# Mutating a minibinder against a Bacillaceae group-specific protein

The target is a group-specific protein from Bacillaceae: MEKEATIKQDILDELQTKWLLTDMKRKIIQTACHLIDDEVYTKKHAVHALMEVVALIEMEEKKIRPDDVRNECVQ

The starting minibinder is: SIITLQEFIDTMREVTADYGIDLSNIDVEFVKSELRKAIGKDDVDNIDLPSLEKAKVLPKVARNVIDKVLN

Structure prediction before any mutation:
Amino acid sequence: MEKEATIKQDILDELQTKWLLTDMKRKIIQTACHLIDDEVYTKKHAVHALMEVVALIEMEEKKIRPDDVRNECVQ
Amino acid sequence: SIITLQEFIDTMREVTADYGIDLSNIDVEFVKSELRKAIGKDDVDNIDLPSLEKAKVLPKVARNVIDKVLN
């Protein structure tokens, strides 16, 4: 029971990460395609889209540091 | 951006299979029902939500689907 609940949480964490990475990848690919093929697409549009990807990356980085949270709880 | 219903299901099957959980016979209508409840839309063939909302909503649906299979 305890092992199954841990496995389930690991699955859900992995699913969340995969879906976010897919969105990041699609945003980058779409930005690149617009820069090549869309005559009205500006550099400012590209910067905005890429900064959205950076924000998603930063949120995933916070999830990778569980030891920092655990260390604070030991206090 | 958009994730399709098929992509959502395929990703669940891929990840759960690595943990020994078989979702090959998943009830697609159950999955749709859970998505409708979570998103508040009747048409869930294409899941068009902001990335952060998908990150909150889709794992909740996946949890319910996995729980149904494990019961």

All structures here are computed, and every change in binding is a prediction rather than a measurement.

## Mutant 1

Changing the binder's Tyr19 to Phe and Ser51 to Met gives a mutant predicted to bind worse than the starting design. Phe19 still lies against the target's Ile7, Asp10 and Ile11, but lacks the hydroxyl that bonded to Glu14. Met51 reaches the target's Lys27 and Glu52 while giving up serine's hydrogen bond to Asp23. The added contact may not repay the lost polar bonds.

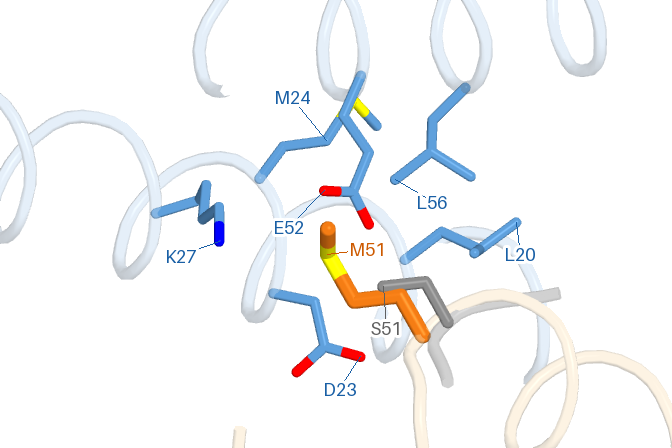
Ser51 to Met near the target's Asp23, Lys27, Glu52 and Leu56, with the old side chain gray, the new one orange and target residues blue. These views use one predicted model apiece and draw its polar contacts as dashes; the discussion ignores those that don't recur across predictions.

## Mutant 2

Together, Phe8 to Trp, Leu52 to Ile and Lys54 to Glu are predicted to be deleterious. The original residues met the target's Trp19, its Leu56 and Met59, and its Asp23, respectively. The mutant cannot be placed reliably, but swapping a salt bridge to Asp23 for a like charge is a plausible liability.

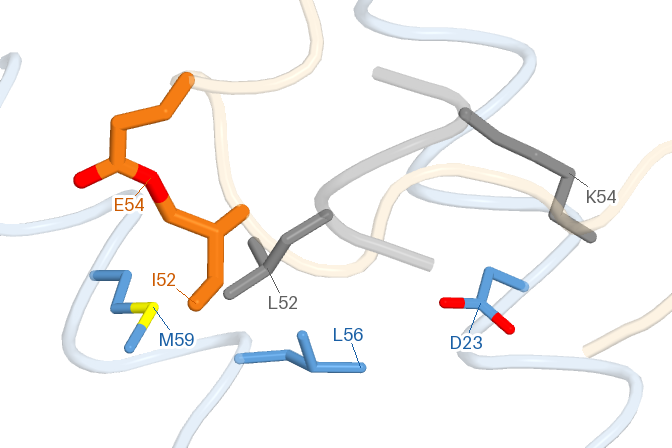
Leu52 to Ile and Lys54 to Glu, with the target's Asp23, Leu56 and Met59.

## Mutant 3

With Glu14 to Tyr and Leu58 to Ala, the binder is predicted to bind worse. Its Glu14 formed a salt bridge with the target's Lys18, whereas tyrosine finds no lasting partner. Ala58 still touches the target's Trp19, though a methyl group presumably covers less of the ring than leucine does.

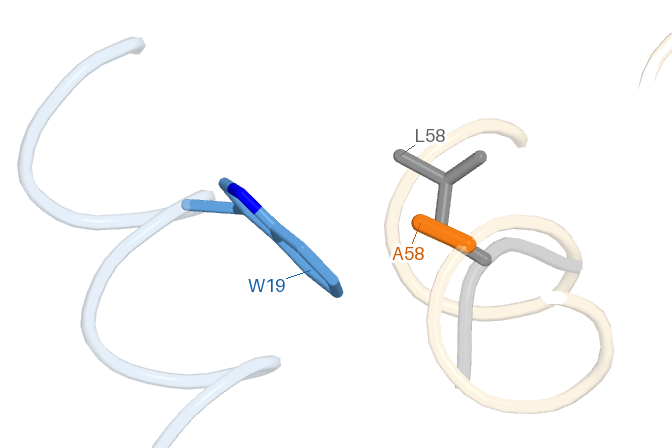
Leu58 to Ala beside the target's Trp19.

## Mutant 4

Phe8 to His, Ser51 to Phe and Arg63 to Tyr are predicted to be very damaging in combination. No dependable pose emerges. Histidine offers the target's Trp19 a more polar partner, phenylalanine cannot hydrogen-bond to its Asp23, and tyrosine puts a stiff ring where a flexible chain met its Leu12. Any of these could contribute.

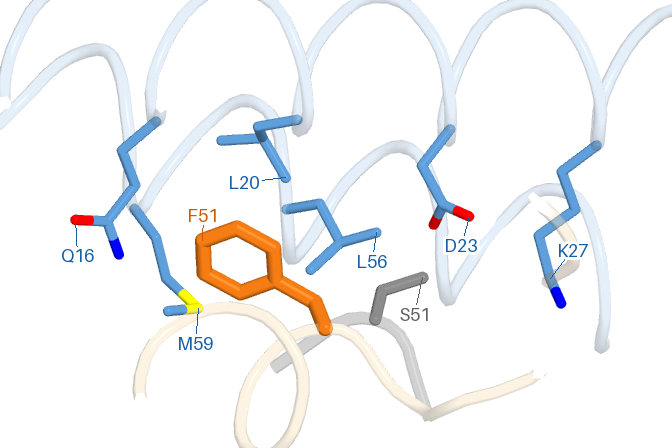
Ser51 to Phe among the target's Leu20, Asp23, Lys27 and Leu56.

## Mutant 5

A mutant carrying Leu52 to Ala, Ala62 to Ser and Asp67 to Asn is predicted to bind far worse. Its position is uncertain, so only the old contacts offer clues. Alanine shortens the side chain that met the target's Leu56 and Met59, serine adds polarity near its Leu12, Leu15 and Trp19, and asparagine removes the charge that paired with its Lys8.

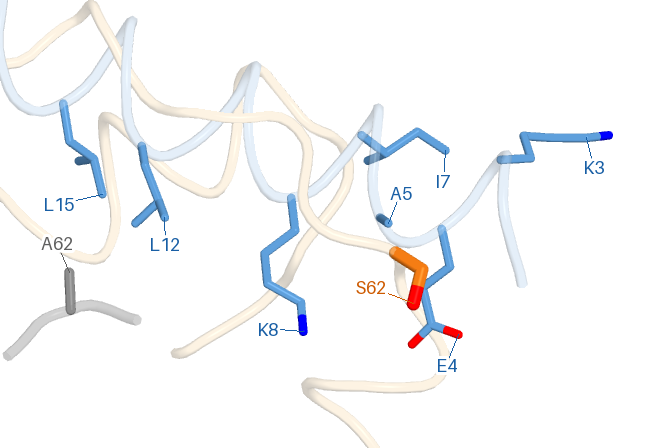
Ala62 to Ser, overlaid on the earlier design's pose, with the target's Lys8, Leu12 and Leu15.

## Mutant 6

Ser51 to Trp, Ile66 to Arg and Leu70 to Asn are predicted to be strongly deleterious. The binding arrangement is left unresolved. Tryptophan is far larger than the serine that bonded to the target's Asp23. The binder's Ile66 and Leu70 only grazed the target, so polar replacements might instead disturb the binder's own packing.

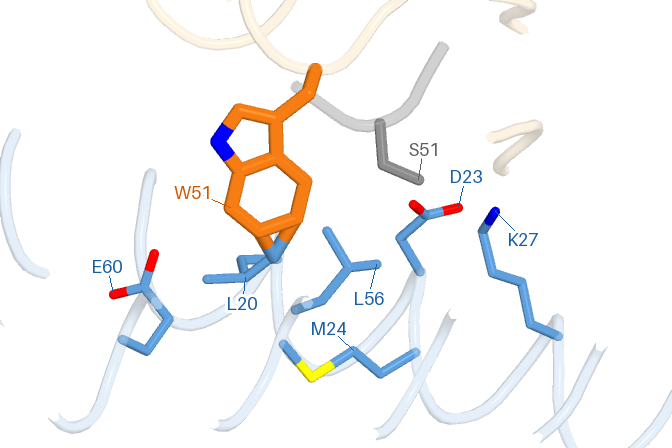
Ser51 to Trp near the target's Asp23, Lys27 and Leu56.

## Mutant 7

After Ser1 to Gln, Val15 to Tyr and Ile21 to Pro, the design is predicted to bind much worse. No convincing complex forms. The binder's Val15 sat among the target's Ile11, Glu14, Leu15 and Lys18, where tyrosine may be too bulky. Its Ser1 bonded to the target's Asp23, and proline could also distort the loop near the target's Ile11.

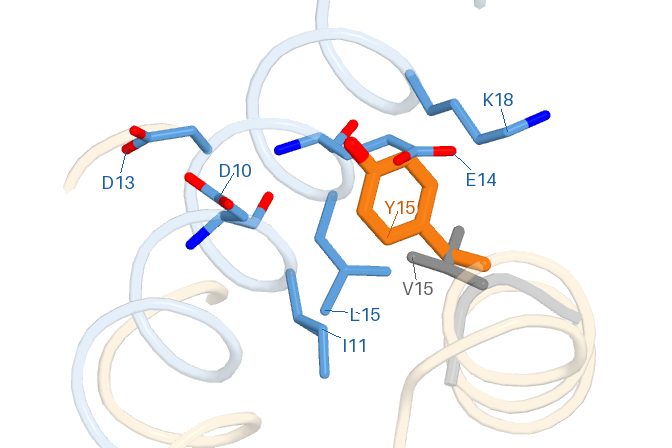
Val15 to Tyr, overlaid on the earlier design's pose, with the target's Ile11, Glu14, Leu15 and Lys18.

## Mutant 8

The pair Thr11 to Trp and Arg63 to Leu is predicted to be highly damaging. The new contacts are too uncertain to read. Tryptophan may crowd the spot threonine occupied against the target's Lys18 and Trp19. Leucine looks reasonable beside the target's Leu12, but it sacrifices arginine's reach and charge.

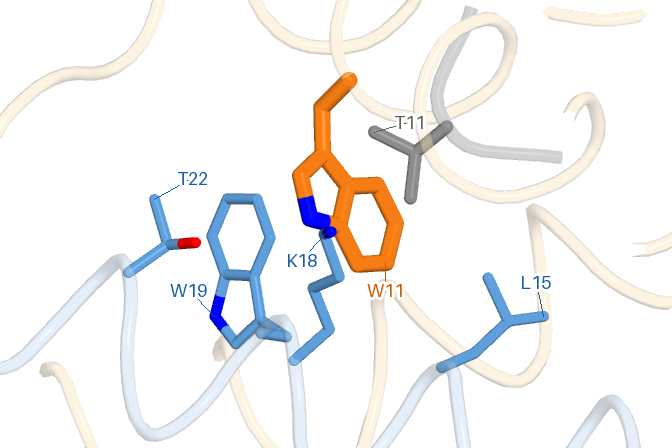
Thr11 to Trp beside the target's Leu15, Lys18, Trp19 and Thr22.

## Mutant 9

Glu7 to Thr, Lys54 to Glu and Leu70 to Trp yield a design predicted to bind worse. Trp70 nestles against the target's Glu4, Ile7 and Lys8 and hydrogen-bonds to Glu4. However, the salt bridges from binder positions 7 and 54 to the target's Arg26 and Asp23 vanish, and the binder's Ser51 loses its hold. These losses probably outweigh the gain.

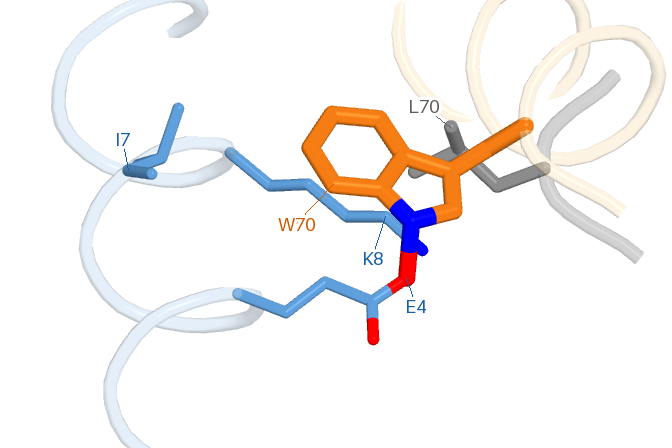
Leu70 to Trp with the target's Glu4, Ile7 and Lys8.

## Mutant 10

Combining Phe8 to Val, Ile21 to Met and Leu58 to Trp is predicted to be severely deleterious. The binder finds no trustworthy placement. Its Phe8 and Leu58 both leaned on the target's Trp19, while Ile21 was peripheral. Shrinking one partner of that ring and enlarging another may spoil the fit, even though both remain hydrophobic.

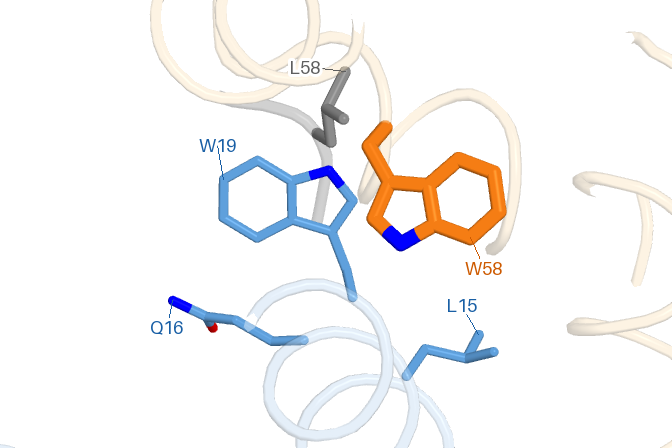
Leu58 to Trp near the target's Leu15, Gln16 and Trp19.

## Mutant 11

The binder with Ile21 to Val, Leu58 to Asp and Pro59 to Leu is predicted to bind far worse. How it would dock is unclear. Aspartate puts a charge where leucine met the target's Trp19, which is likely costly. Leu59 also replaces a compact ring that fitted against the target's Gln16 and Trp19.

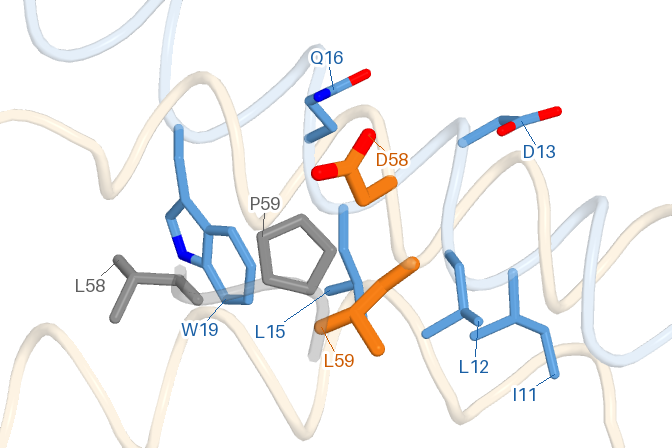
Pro59 to Leu and Leu58 to Asp, overlaid on the earlier design's pose, with the target's Leu15, Gln16 and Trp19.

## Mutant 12

Val15 to Thr, Ser51 to Pro and Leu52 to Val give a mutant predicted to bind better. The binder shifts on the target. Thr15, similar in size to valine but bearing a hydroxyl, now touches the target's Lys18 and Trp19, with a backbone hydrogen bond to Lys18 and another hydrogen bond to Thr22. Pro51 rests against the target's Glu52 and Leu56, and Val52 keeps the contact with Met59.

The binder's Thr11 gains the target's Thr22 and Asp23, and its Ser1 trades the target's Asp23 for Glu52, while the bonds to the target's Arg26 are lost. The new seating may explain the gain, but no single mutation can be credited. All three carry forward in the best design so far.

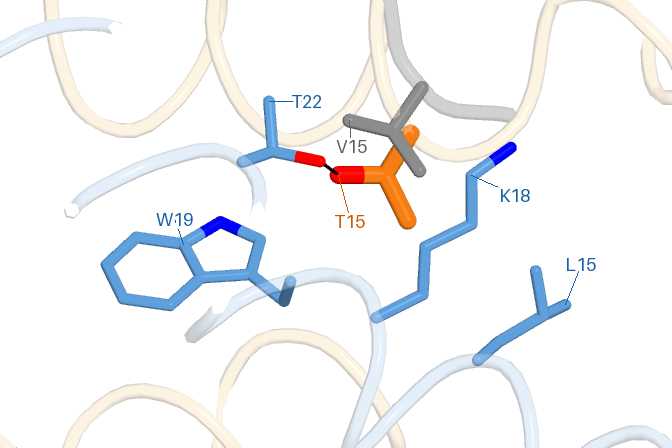
Val15 to Thr, with the old binder overlaid on the new pose, near the target's Lys18, Trp19 and Thr22.

## Mutant 13

Adding Lys54 to Ser and Lys56 to Glu is predicted to be advantageous. In the shifted pose, the binder's Lys54 lay near the target's Lys27, so neutral serine probably relieves repulsion without making a steady contact itself. Glu56 touches the target's Met59, where lysine had no stable partner. The binder's Glu7 also regains its salt bridge with the target's Arg26. Both mutations are kept, making this the best design so far.

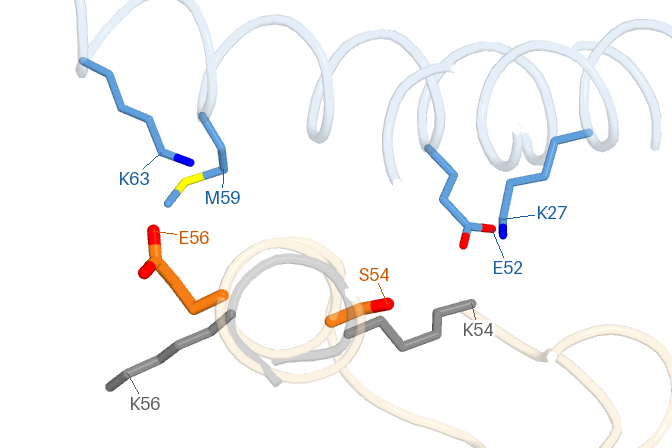
Lys54 to Ser and Lys56 to Glu, with the target's Lys27, Glu52, Met59 and Lys63.

## Mutant 14

With Val52 to Leu and Ser54 to Ala, the design is predicted to bind much worse than the best design so far. Position 52 still meets the target's Met59 and position 54 remains unengaged, so local contacts explain little. The binder moves, however: its Ile3 and Glu7 stop nestling against the target's Arg26, and Glu7 loses a hydrogen bond to the target's Gln30.

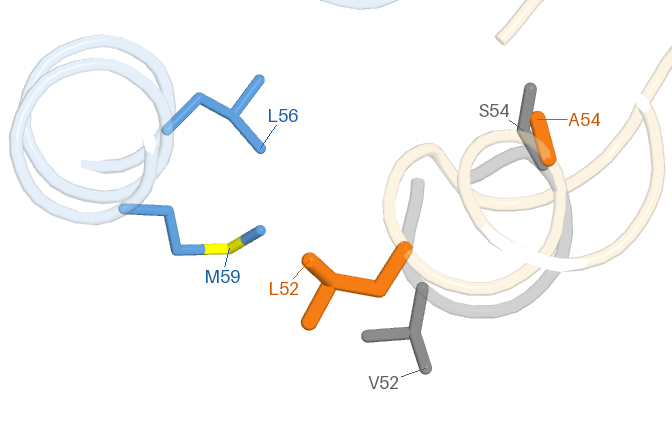
Val52 to Leu and Ser54 to Ala, with the old binder overlaid on the new pose, near the target's Leu56 and Met59.

## Mutant 15

Ser1 to Tyr with Asp67 to Glu is predicted to be deleterious. Serine only skimmed the target, whereas Tyr1 hydrogen-bonds to the target's Asp23 and Glu52 and touches Lys27 and Leu56. Glu67 bonds to the target's Gln9 but loses aspartate's salt bridge with Lys8. Preserving a charge evidently need not preserve its pairing.

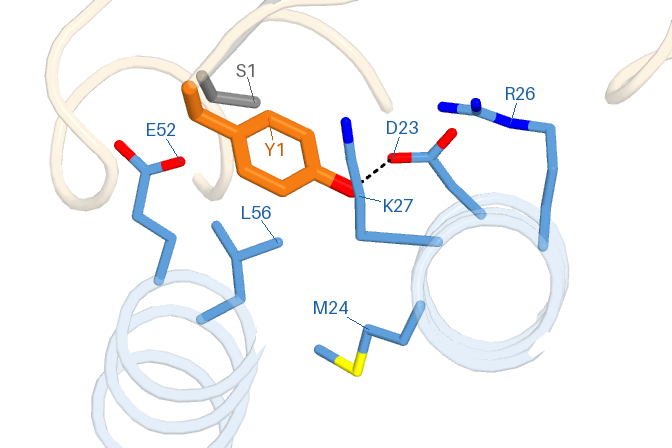
Ser1 to Tyr among the target's Asp23, Lys27, Glu52 and Leu56.

## Mutant 16

Ile2 to Ser, Arg63 to Trp and Asp67 to Trp produce a binder predicted to bind far worse. Arg63 had hydrogen-bonded to the target's Gln9 and Gln16 and formed a salt bridge with Asp13. Trp63 merely rests against the target's Lys8 and Leu12, and Trp67 abandons the bridge to Lys8. The binder shifts, and Ser2's new backbone bonds to the target's Asp23 and Arg26 apparently cannot compensate.

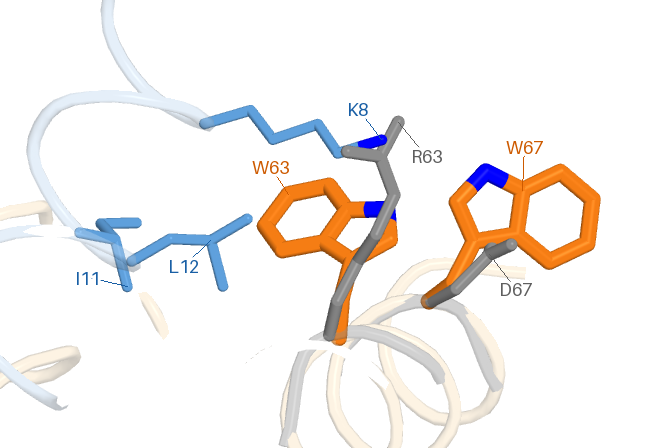
Arg63 to Trp and Asp67 to Trp, with the old binder overlaid on the new pose, near the target's Lys8, Ile11 and Leu12.

## Mutant 17

The combination of Met12 to Leu, Val52 to Leu and Glu56 to Asn is predicted to be very damaging. No reliable pose remains. Branched leucine may fit the target's Trp19 less well than flexible methionine did, and the other mutations both alter partners of its Met59. The return to Leu52, shared with mutant 14, is suspect but never tested alone.

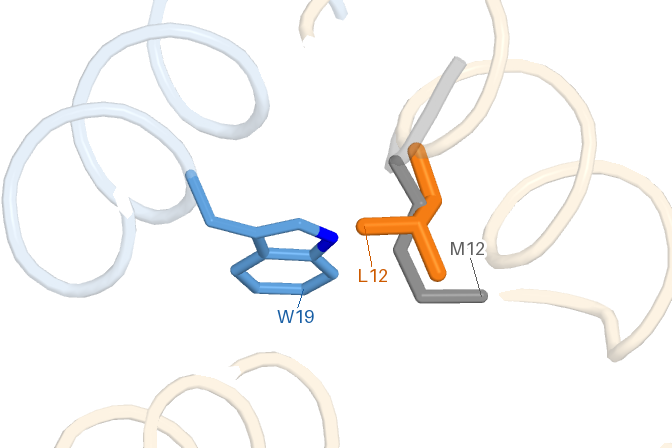
Met12 to Leu, overlaid on the earlier design's pose, beside the target's Trp19.

## Mutant 18

A design with Ile3 to Arg and Arg63 to Phe is predicted to bind much worse. The binder shifts, and its Arg3 forms a salt bridge with the target's Asp23 but sits near the like-charged Arg26, which isoleucine had leaned against. Phe63 touches the target's Lys8 and Leu12 without any of arginine's polar bonds, echoing mutant 16.

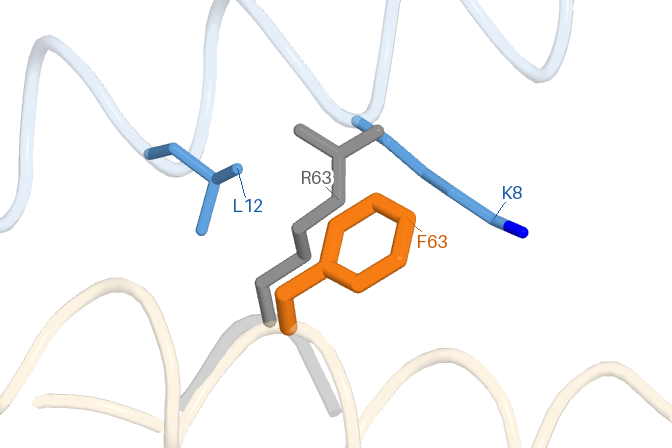
Arg63 to Phe, with the old binder overlaid on the new pose, near the target's Lys8 and Leu12.

## Mutant 19

Phe8 to Leu, Thr16 to Val and Leu58 to Ile are predicted to be strongly deleterious. The mutant has no well-defined placement. The binder's Thr16 met the target's Leu15, and its Phe8 and Leu58 met the target's Trp19. These swaps look conservative, which suggests that shape matters here as well as hydrophobicity.

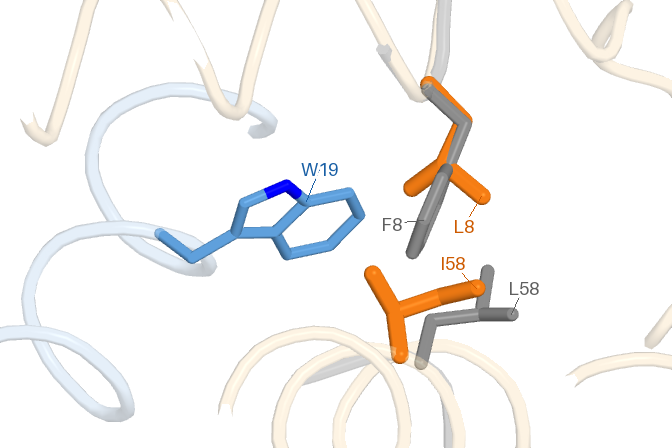
Leu58 to Ile and Phe8 to Leu, overlaid on the earlier design's pose, beside the target's Trp19.

## The best design and what the target favors

Mutant 13 is the best overall and is predicted to bind far better than the start. It carries Val15 to Thr, Ser51 to Pro, Leu52 to Val, Lys54 to Ser and Lys56 to Glu.

Its sequence is: SIITLQEFIDTMRETTADYGIDLSNIDVEFVKSELRKAIGKDDVDNIDLPPVESAEVLPKVARNVIDKVLN

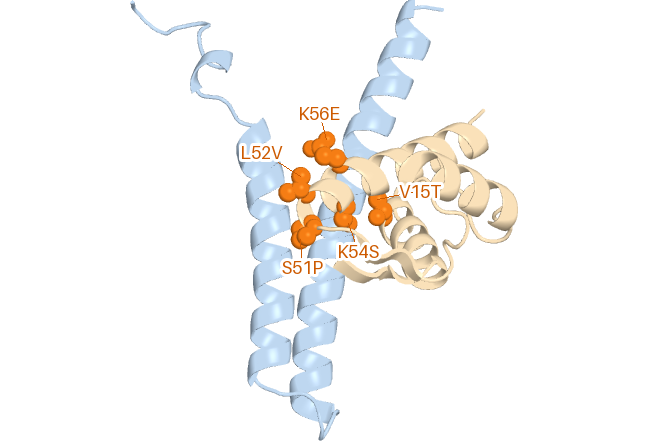
The final complex, with the target pale blue, the binder pale orange and the side chains that differ from the start as orange spheres.

The predictions favor a close hydrophobic fit around the target's Trp19, supplied by the binder's Ile3, Phe8, Met12, Leu58, Pro59 and Ala62. Small hydroxyl-bearing residues suit the rim, where the binder's Thr11 and Thr15 meet the target's Thr22. Compact Pro51 and Val52, together with Ala55 and Glu56, suit the patch around the target's Ala55 and Met59.

They also favor matched polar partners: binder Glu7 for the target's Arg26 and Gln30, binder Glu14 for Lys25, the hydroxyl of binder Tyr19 for the target's Glu14, binder Arg63 for Gln9, Asp13 and Gln16, and binder Asp67 for Lys8.

Since mutations always came in groups, advice on any one position is an inference. With that caution, the predictions argue against reshaping binder positions 8 and 58, placing a positive charge near the target's Arg26 or Lys27, and trading salt bridges for bulky aromatic contacts.